# A nanobody interface on UPF0235 protein B7Y25_06790

The target is B7Y25_06790, a UPF0235 family protein from Pseudomonadota. Its binding site combines the side of a beta sheet with nearby loops and short helical segments. The binder is a nanobody (VHH) of 117 residues, numbered sequentially along the chain and not by an antibody scheme. Every structure and binding outcome described here is a computed prediction, not a measurement.

Target sequence: MTASFSSLFKKTTKGVTLRLKVSPRSRVSKITAIQDDEAPSTLDLFQEKILKVSLKEPPEKGRANAALLKLLSRTWKIPKTDLHLLTGETSSLKVLLIKGDPEDLQKTLEKWLAETSL

Starting nanobody: QVQLQESGGGLVQAGGSLRLSCAASGSSDLIDYSGWYRQAPGKQRELVAVINQYGTKYADSVKGRFTISRDNAKNTVYLQMDSLRPEDTAVYYCNARLEFSSFHRYWGQGTQVTVSS

A model of the two together, with the target as the first chain:
């Protein structure tokens, strides 16, 4: 069973958000998994997911964050200037905003979900 | 900083109705995901109902009697409780996660609902 758009992404008035877990200083830079939220599932009737990403770059001086945005920009074919870290700039747990029309973004991200092997 | 305030609890006869409210304050971020939970004396806290932007879900014991809803303008989540039974007696807690803020879930202080037979 593949992850649905609504399990990983949330539409907002500014675009689409998702939650990320980032591992810097890894052997490869890639999206590694779409995984169940680590919070105890006593509350989770909606099967919410988190996107896991590994990056080769170290976290210092924002290098991992810059690499993260570059990787996601290439993956989704969305300009880096439309990708904003809202929270977690110094944390492995991050909230990303993808700016744009939420309905257009949904079509793009659904296409990516259908094509990805995660 | 962020606070959830429950209200609307009280004493009601079996078959009656109550509406609980849970208002978020201390942030301009909207509620992303919210739920109502209840805990009767000597029992574990149990899920009653949850809501997000895509839908609602209910515990089997309350389906058809309770309705969860939200009003984004007031940043408030509601639980309409109809056809109340004595076994619905509990402290009711709301829980919420806000858009854009973090991975944290916030809890209200609880509001007592007592259903007399």
């Amino acid at each position: 069973m593949t992850a649905s758009f609504s399990s990983l992404f949330k539409k907002t008035t500014k675009g689409v958000t998702l939650r990320l877990k980032v591992s810097p200083r890894s052997r490869v830079s890639k999206i590694t998994a779409i995984q169940d939220d680590e919070a105890p599932s006593t509350l989770d009737l909606f099967q919410e997911k988190i996107l896991k990403v590994s990056l080769k770059e170290p976290p210092e001086k924002g290098r991992a964050n810059a690499a993260l945005l570059k990787l996601l920009s290439r993956t989704w074919k969305i300009p880096k200037t439309d990708l904003h870290l809202l929270t977690g700039e110094t944390s492995s747990l991050k909230v990303l905003l993808i700016k744009g029309d939420p309905e257009d973004l949904q079509k793009t991200l659904e296409k990516w979900l259908a094509e990805t092997s995660l | 900083q962020v606070q959830l305030q429950e209200s609307g609890g009280g004493l009601v006869q079996a078959g009656g109705s109550l509406r609980l409210s849970c208002a978020a304050s201390g942030s301009s971020d909207l509620i992303d995901y919210s739920g109502w939970y209840r805990q009767a004396p000597g029992k574990q806290r149990e899920l009653v109902a949850v809501i997000n932007q895509y839908g609602t879900k209910y515990a089997d014991s309350v389906k058809g009697r309770f309705t969860i809803s939200r009003d984004n303008a007031k940043n408030t989540v509601y639980l309409q409780m109809d056809s109340l039974r004595p076994e619905d007696t509990a402290v009711y807690y709301c829980n919420a996660r806000l858009e854009f803020s973090s991975f944290h879930r916030y809890w209200g202080q609880g509001t007592q609902v007592t259903v007399s037979s």

In the starting model, the nanobody's CDR2 lies against target L45 and F46 and also reaches the stretch from S6 to K11. CDR3 places F100 and F103 against the target's strands, while its R97 pairs with target E48. Substitutions are always in the nanobody, and each design is compared with the working design, the best one up to that point.

## CDR2 and CDR3

The first design, N52->S/K57->E/F100->Y, is predicted to bind worse than the starting nanobody. Originally, N52 rests on target F46, K57 lies across target L45 and F46 with a hydrogen bond to the L45 backbone, and F100 sits against target T12, T17 and L86. The substitutions shorten one side chain, reverse a charge and add a hydroxyl to a ring. The variant cannot be placed reliably on the target, so its contacts are unknown and no single change can be blamed.

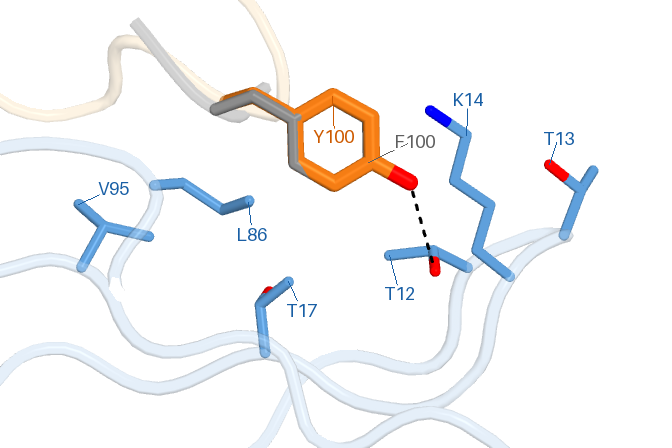
F100->Y near target T12, T17 and L86, with the old side chain in gray, the new one in orange and target residues in blue. Only one of the repeated predictions is pictured each time, with dashes for its possible hydrogen bonds; a bond that most other predictions lack is treated as absent in the text.

With S101->N, the nanobody is predicted to bind better, and this becomes the working design. Both serine and asparagine only graze target T87 from this CDR3 position, so the contacts do not explain the gain.

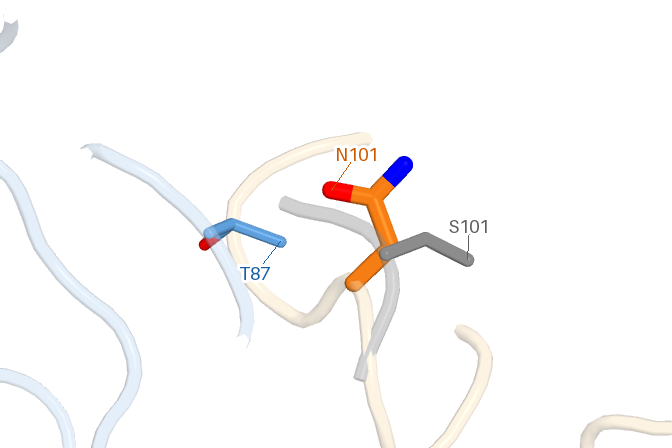
S101->N beside target T87.

R97->L, also in CDR3, is predicted to bind worse. The arginine forms a salt bridge with target E48, although it also sits near the positive charges of target K10 and R19. Leucine makes no lasting contact with the target. The salt bridge and the reach of arginine therefore seem to be worth more than relief from the nearby like charges, and R97 stays.

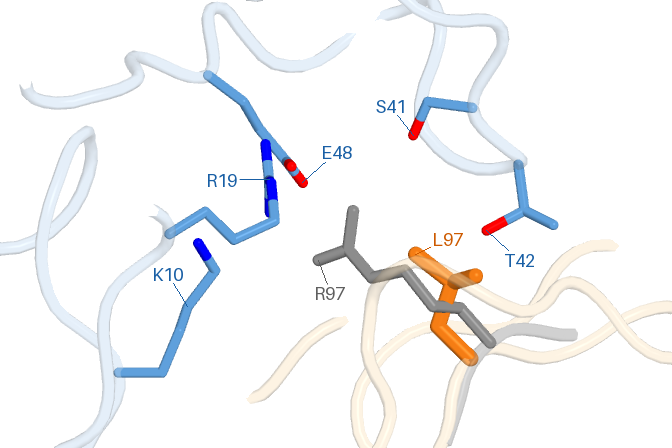
R97->L among target K10, R19 and E48.

## The nonpolar patches

The design V50->Y/F103->D is predicted to bind far worse. In the working design, CDR2's V50 fits against target L45 and F46, and CDR3's F103 lies among target R19, I50, L93, K94 and V95. No dependable model of the new complex emerges. Tyrosine may crowd the first patch, and aspartate may be costly to bury in the second, but this pair cannot separate the two possibilities.

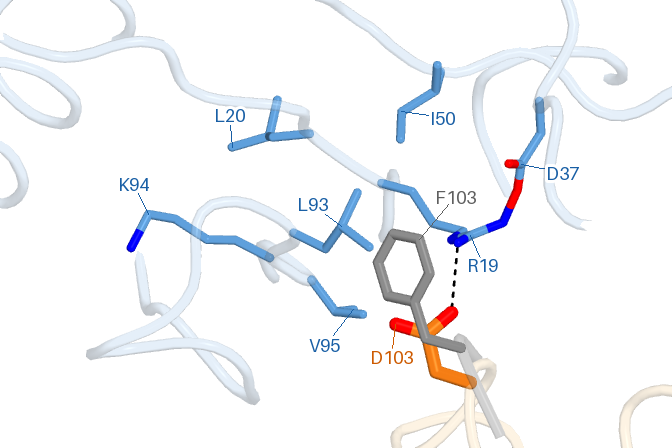
F103->D near target R19, I50, L93, K94 and V95.

S28->G/K57->D/S102->L is predicted to bind better, and all three substitutions enter the working design. Position 28 in CDR1 has no stable target contact as either residue. At 57, aspartate still touches target L45 but gives up F46 and the backbone hydrogen bond. At 102 in CDR3, serine meets only target R19, whereas leucine also reaches V95. Elsewhere, the nanobody's D32 now lies near the like charge of target E48. The added nonpolar contact at 102 is a plausible source of the gain, though this design alone cannot establish that.

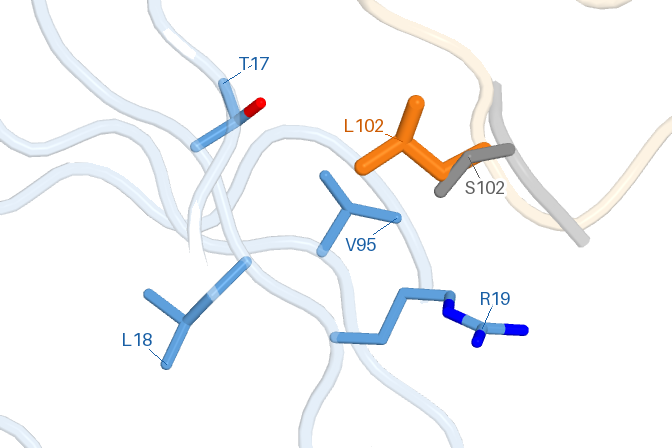
S102->L beside target R19 and V95.

Next, Y58->W/F103->V is predicted to bind worse and is set aside. Position 58 in CDR2 merely brushes target L45 with either ring. Valine at 103 keeps target L93 but loses R19, I50, K94 and V95. The change at 103 is the likelier cause: valine is hydrophobic, but apparently too short to span the surface that phenylalanine covers.

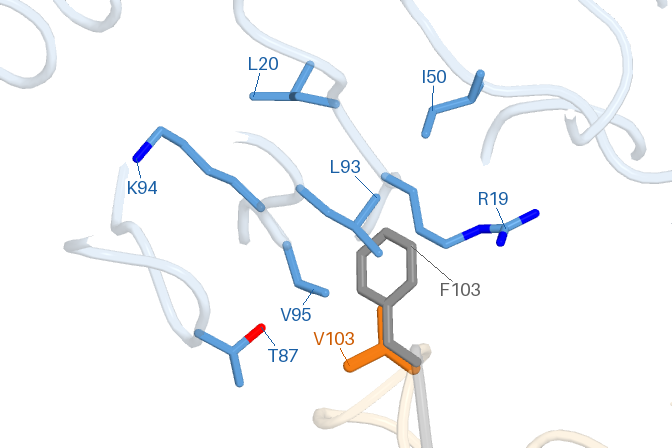
F103->V near target R19, I50, L93, K94 and V95.

## CDR1 and the CDR3 loop

With Y33->L/D57->K, the design is predicted to bind better, and both substitutions are carried forward. In the preceding model, CDR1's Y33 hydrogen-bonds to target D44 and lies against D44 and F46. Leucine exchanges the D44 contacts for one with target L43 and keeps F46. The restored lysine at 57 again spans target L45 and F46, and the nanobody's framework residue Y37 gains contact with target T42. Both substitutions add nonpolar contact around the same target segment, which may explain the gain, but their shares are unknown.

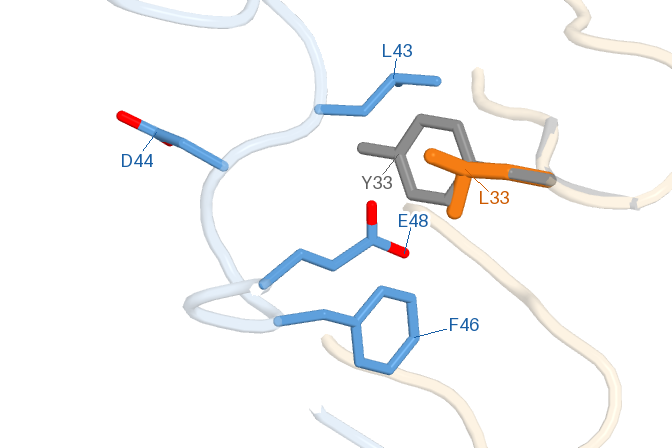
Y33->L near target L43, D44 and F46.

The reversion L102->S is predicted to bind far worse. Leucine by now contacts target L18, R19 and V95, and serine retains only R19. The nanobody's Y37 also leaves target T42. A new salt bridge between nanobody R105 and target D44 does not make up the difference, nor does the separation of nanobody D32 from target E48. This single substitution isolates the value of L102, which probably comes from covering nonpolar surface on the strands. The leucine stays.

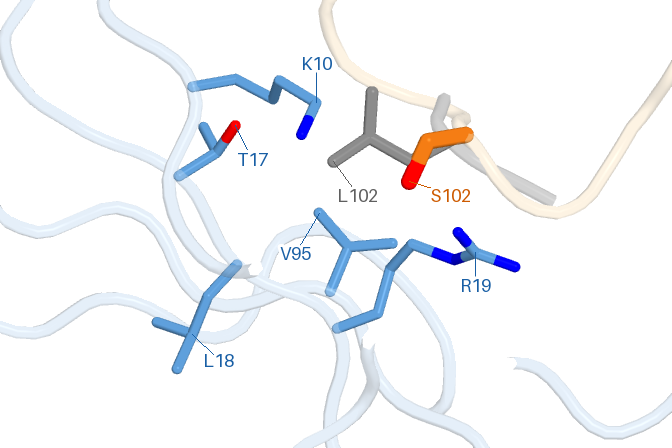
L102->S beside target L18, R19 and V95.

N101->E/F103->Y is predicted to bind worse as well. Glutamate loses the faint contact that asparagine makes with target T87. Tyrosine keeps target R19, L93, K94 and V95 but no longer touches I50. Its hydroxyl may suit this nonpolar spot poorly, although the new charge at 101 could also contribute. Neither change is kept.

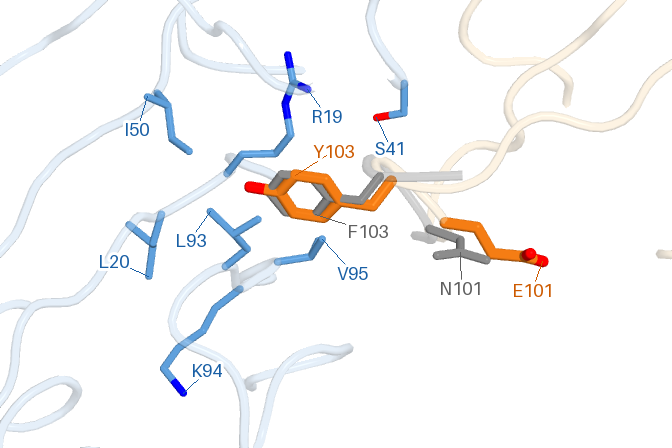
F103->Y and N101->E, with target R19, I50, L93, K94 and V95.

On its own, L33->F is predicted to bind worse. Leucine touches both target L43 and F46, while phenylalanine touches only F46, and nanobody Y37 again loses target T42. Since both side chains are hydrophobic, shape is the likely difference: a branched chain seems to fit here better than a flat, rigid ring.

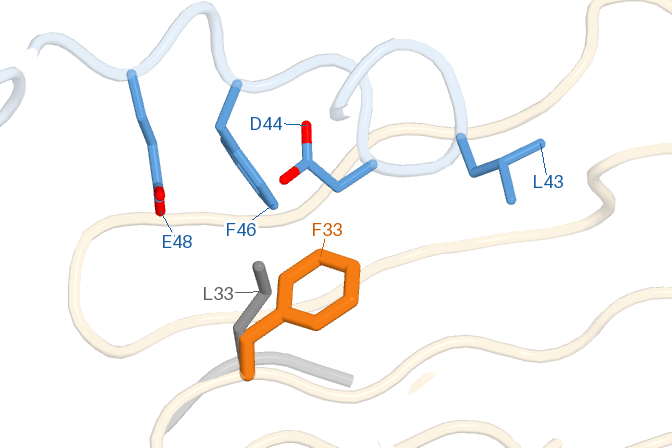
L33->F near target L43 and F46.

The pair L33->F/F100->I is likewise predicted to bind worse, so the working design stands. This time F33 has no persistent target contact, and nanobody Y37 is again parted from target T42. F100 reaches target T12, K14, T17 and L86, but isoleucine keeps only L86. There are apparent compensations: nanobody D32 leaves target E48 and forms a salt bridge with K10, and nanobody N101 settles against target T87. The lost contacts suggest that position 100 benefits from a ring, but L33->F is unfavorable by itself, so the cost of isoleucine remains uncertain.

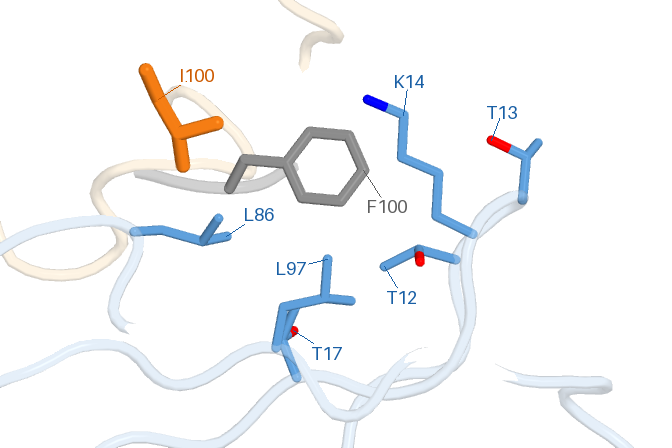
F100->I near target T12, K14, T17 and L86.

For V50->P/N101->G, the complex is predicted to bind far worse, and the design is dropped. Valine touches target L43, L45 and F46, whereas proline misses L43. Glycine loses the light touch on target T87. The unchanged nanobody L102 also shifts, leaving target R19 and V95 for T87, and nanobody D32 moves away from target E48. Proline restricts a backbone and glycine loosens it, so either could disturb how the loops sit and displace that important leucine.

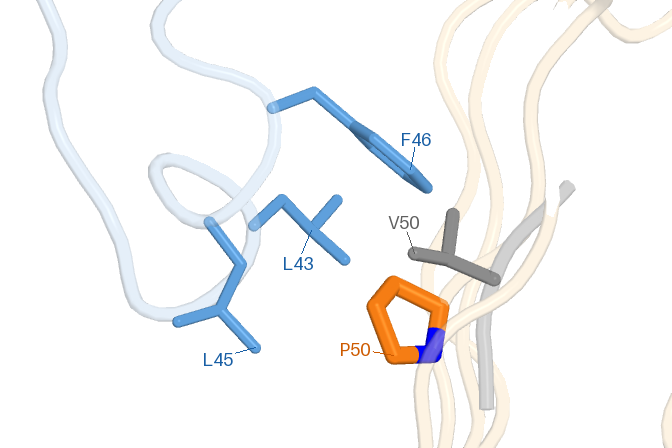
V50->P beside target L43, L45 and F46.

## The polar rim

Y54->H/R97->K is predicted to bind far worse. In the working design, CDR2's Y54 rests on target S6 and hydrogen-bonds to the backbone of F9 and K11, while R97 pairs with target E48. The variant has no reliable bound arrangement. Lysine keeps the charge but lacks arginine's length and broad hydrogen-bonding group, which could matter at 97, though the histidine's part cannot be separated.

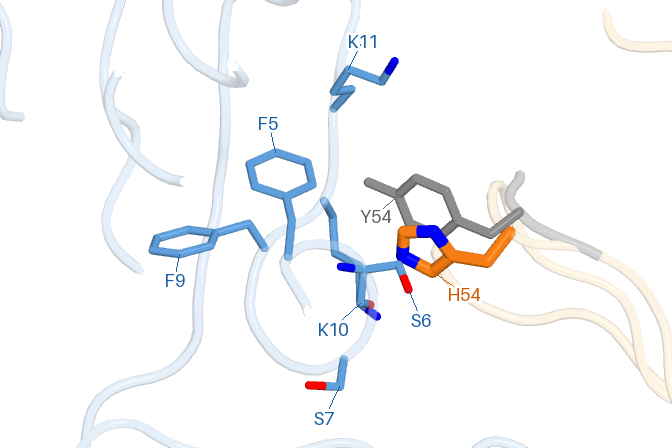
Y54->H near target S6, F9 and K11, with the variant laid onto the earlier design's pose.

The CDR1 pair L30->I/D32->R is also predicted to bind far worse. L30 has no regular target contact, and D32 lies near target E48, so reversing its charge might look attractive. However, target K10 is also nearby and could repel an arginine. This is only a conjecture, since the variant yields no trustworthy pose and the change at 30 could affect the loop.

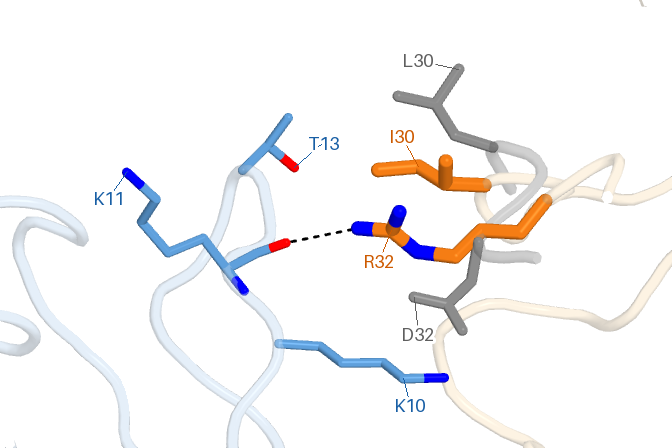
D32->R and L30->I, with target K10, K11 and T13.

Y54->D is predicted to bind about the same, and the working design keeps its tyrosine. Aspartate gives up the backbone hydrogen bonds to target F9 and K11 and forms one with S6. Meanwhile, nanobody E99 gains hydrogen bonds to target T13, nanobody L102 reaches target T17, and nanobody D32 moves away from target E48. These changes may offset the loss, and they suggest that a ring at 54 is not essential.

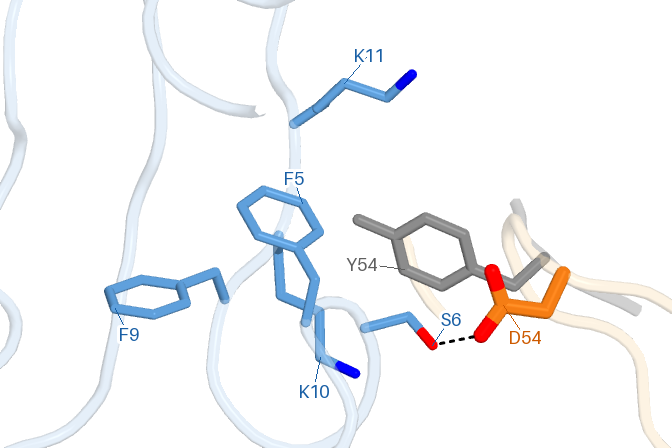
Y54->D near target S6, F9 and K11.

T56->V/E99->N/L102->A is predicted to bind worse. CDR2's position 56 scarcely meets target F46 either way. In CDR3, E99 lies against target T12, while asparagine only skims T12 and V95. Alanine at 102 keeps target R19 but loses L18 and V95. Nanobody F100 also loses target T12 and K14, and D32 again leaves target E48. The loss at 102 echoes the serine result, although the other substitutions may share the cost.

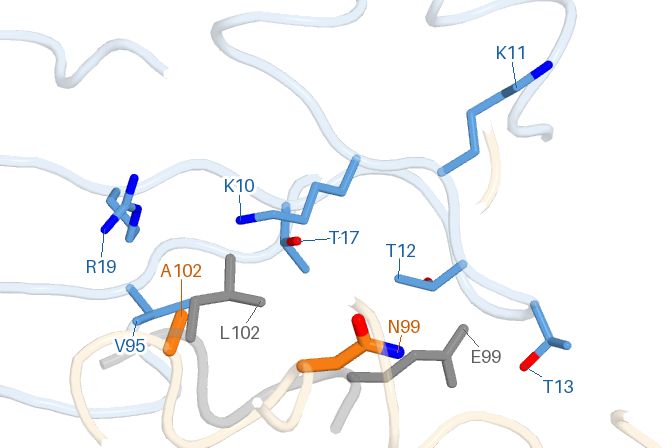
L102->A and E99->N, with target T12, R19 and V95.

## The interface as a whole

The best design overall carries S28->G/Y33->L/S101->N/S102->L, with position 57 back at its original lysine. It is predicted to bind far better than the starting nanobody, and its interface is modelled with confidence.

Final nanobody: QVQLQESGGGLVQAGGSLRLSCAASGSGDLIDLSGWYRQAPGKQRELVAVINQYGTKYADSVKGRFTISRDNAKNTVYLQMDSLRPEDTAVYYCNARLEFNLFHRYWGQGTQVTVSS

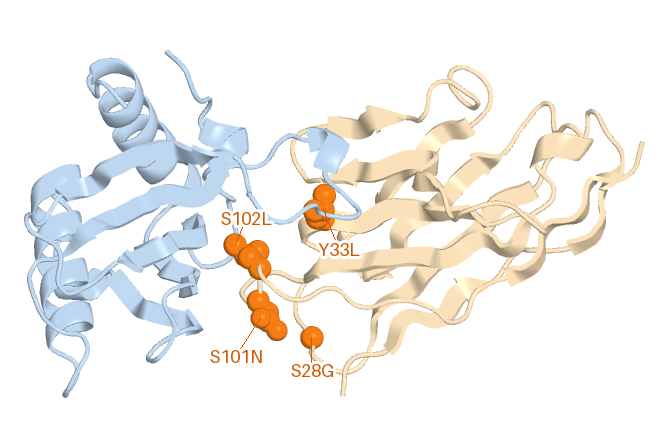
The whole final complex, with the target in pale blue, the nanobody in pale orange and the side chains that differ from the start as orange spheres.

The predictions favor a binder that covers two largely nonpolar surfaces. On the target's strands, they favor leucine at binder position 102 against L18, R19 and V95, and phenylalanine at 103 against I50, L93 and their neighbors. Phenylalanine at 100 extends this cover toward target T12 and L86, though it is never tested alone. Around target L43, L45 and F46, the favored arrangement uses the binder's branched L33 and V50, supported by Y37, L47, N52 and the long chain of K57.

Among polar residues, the predictions favor arginine at binder position 97, paired with target E48, and asparagine over serine at 101, for reasons the contacts leave open. Position 54 accepts either tyrosine or aspartate. They disfavor small side chains at 102, phenylalanine at 33 and leucine at 97. With less certainty, because the changes come in combinations, they also argue against smaller or more polar residues at 103, tyrosine or proline at 50, and arginine at 32.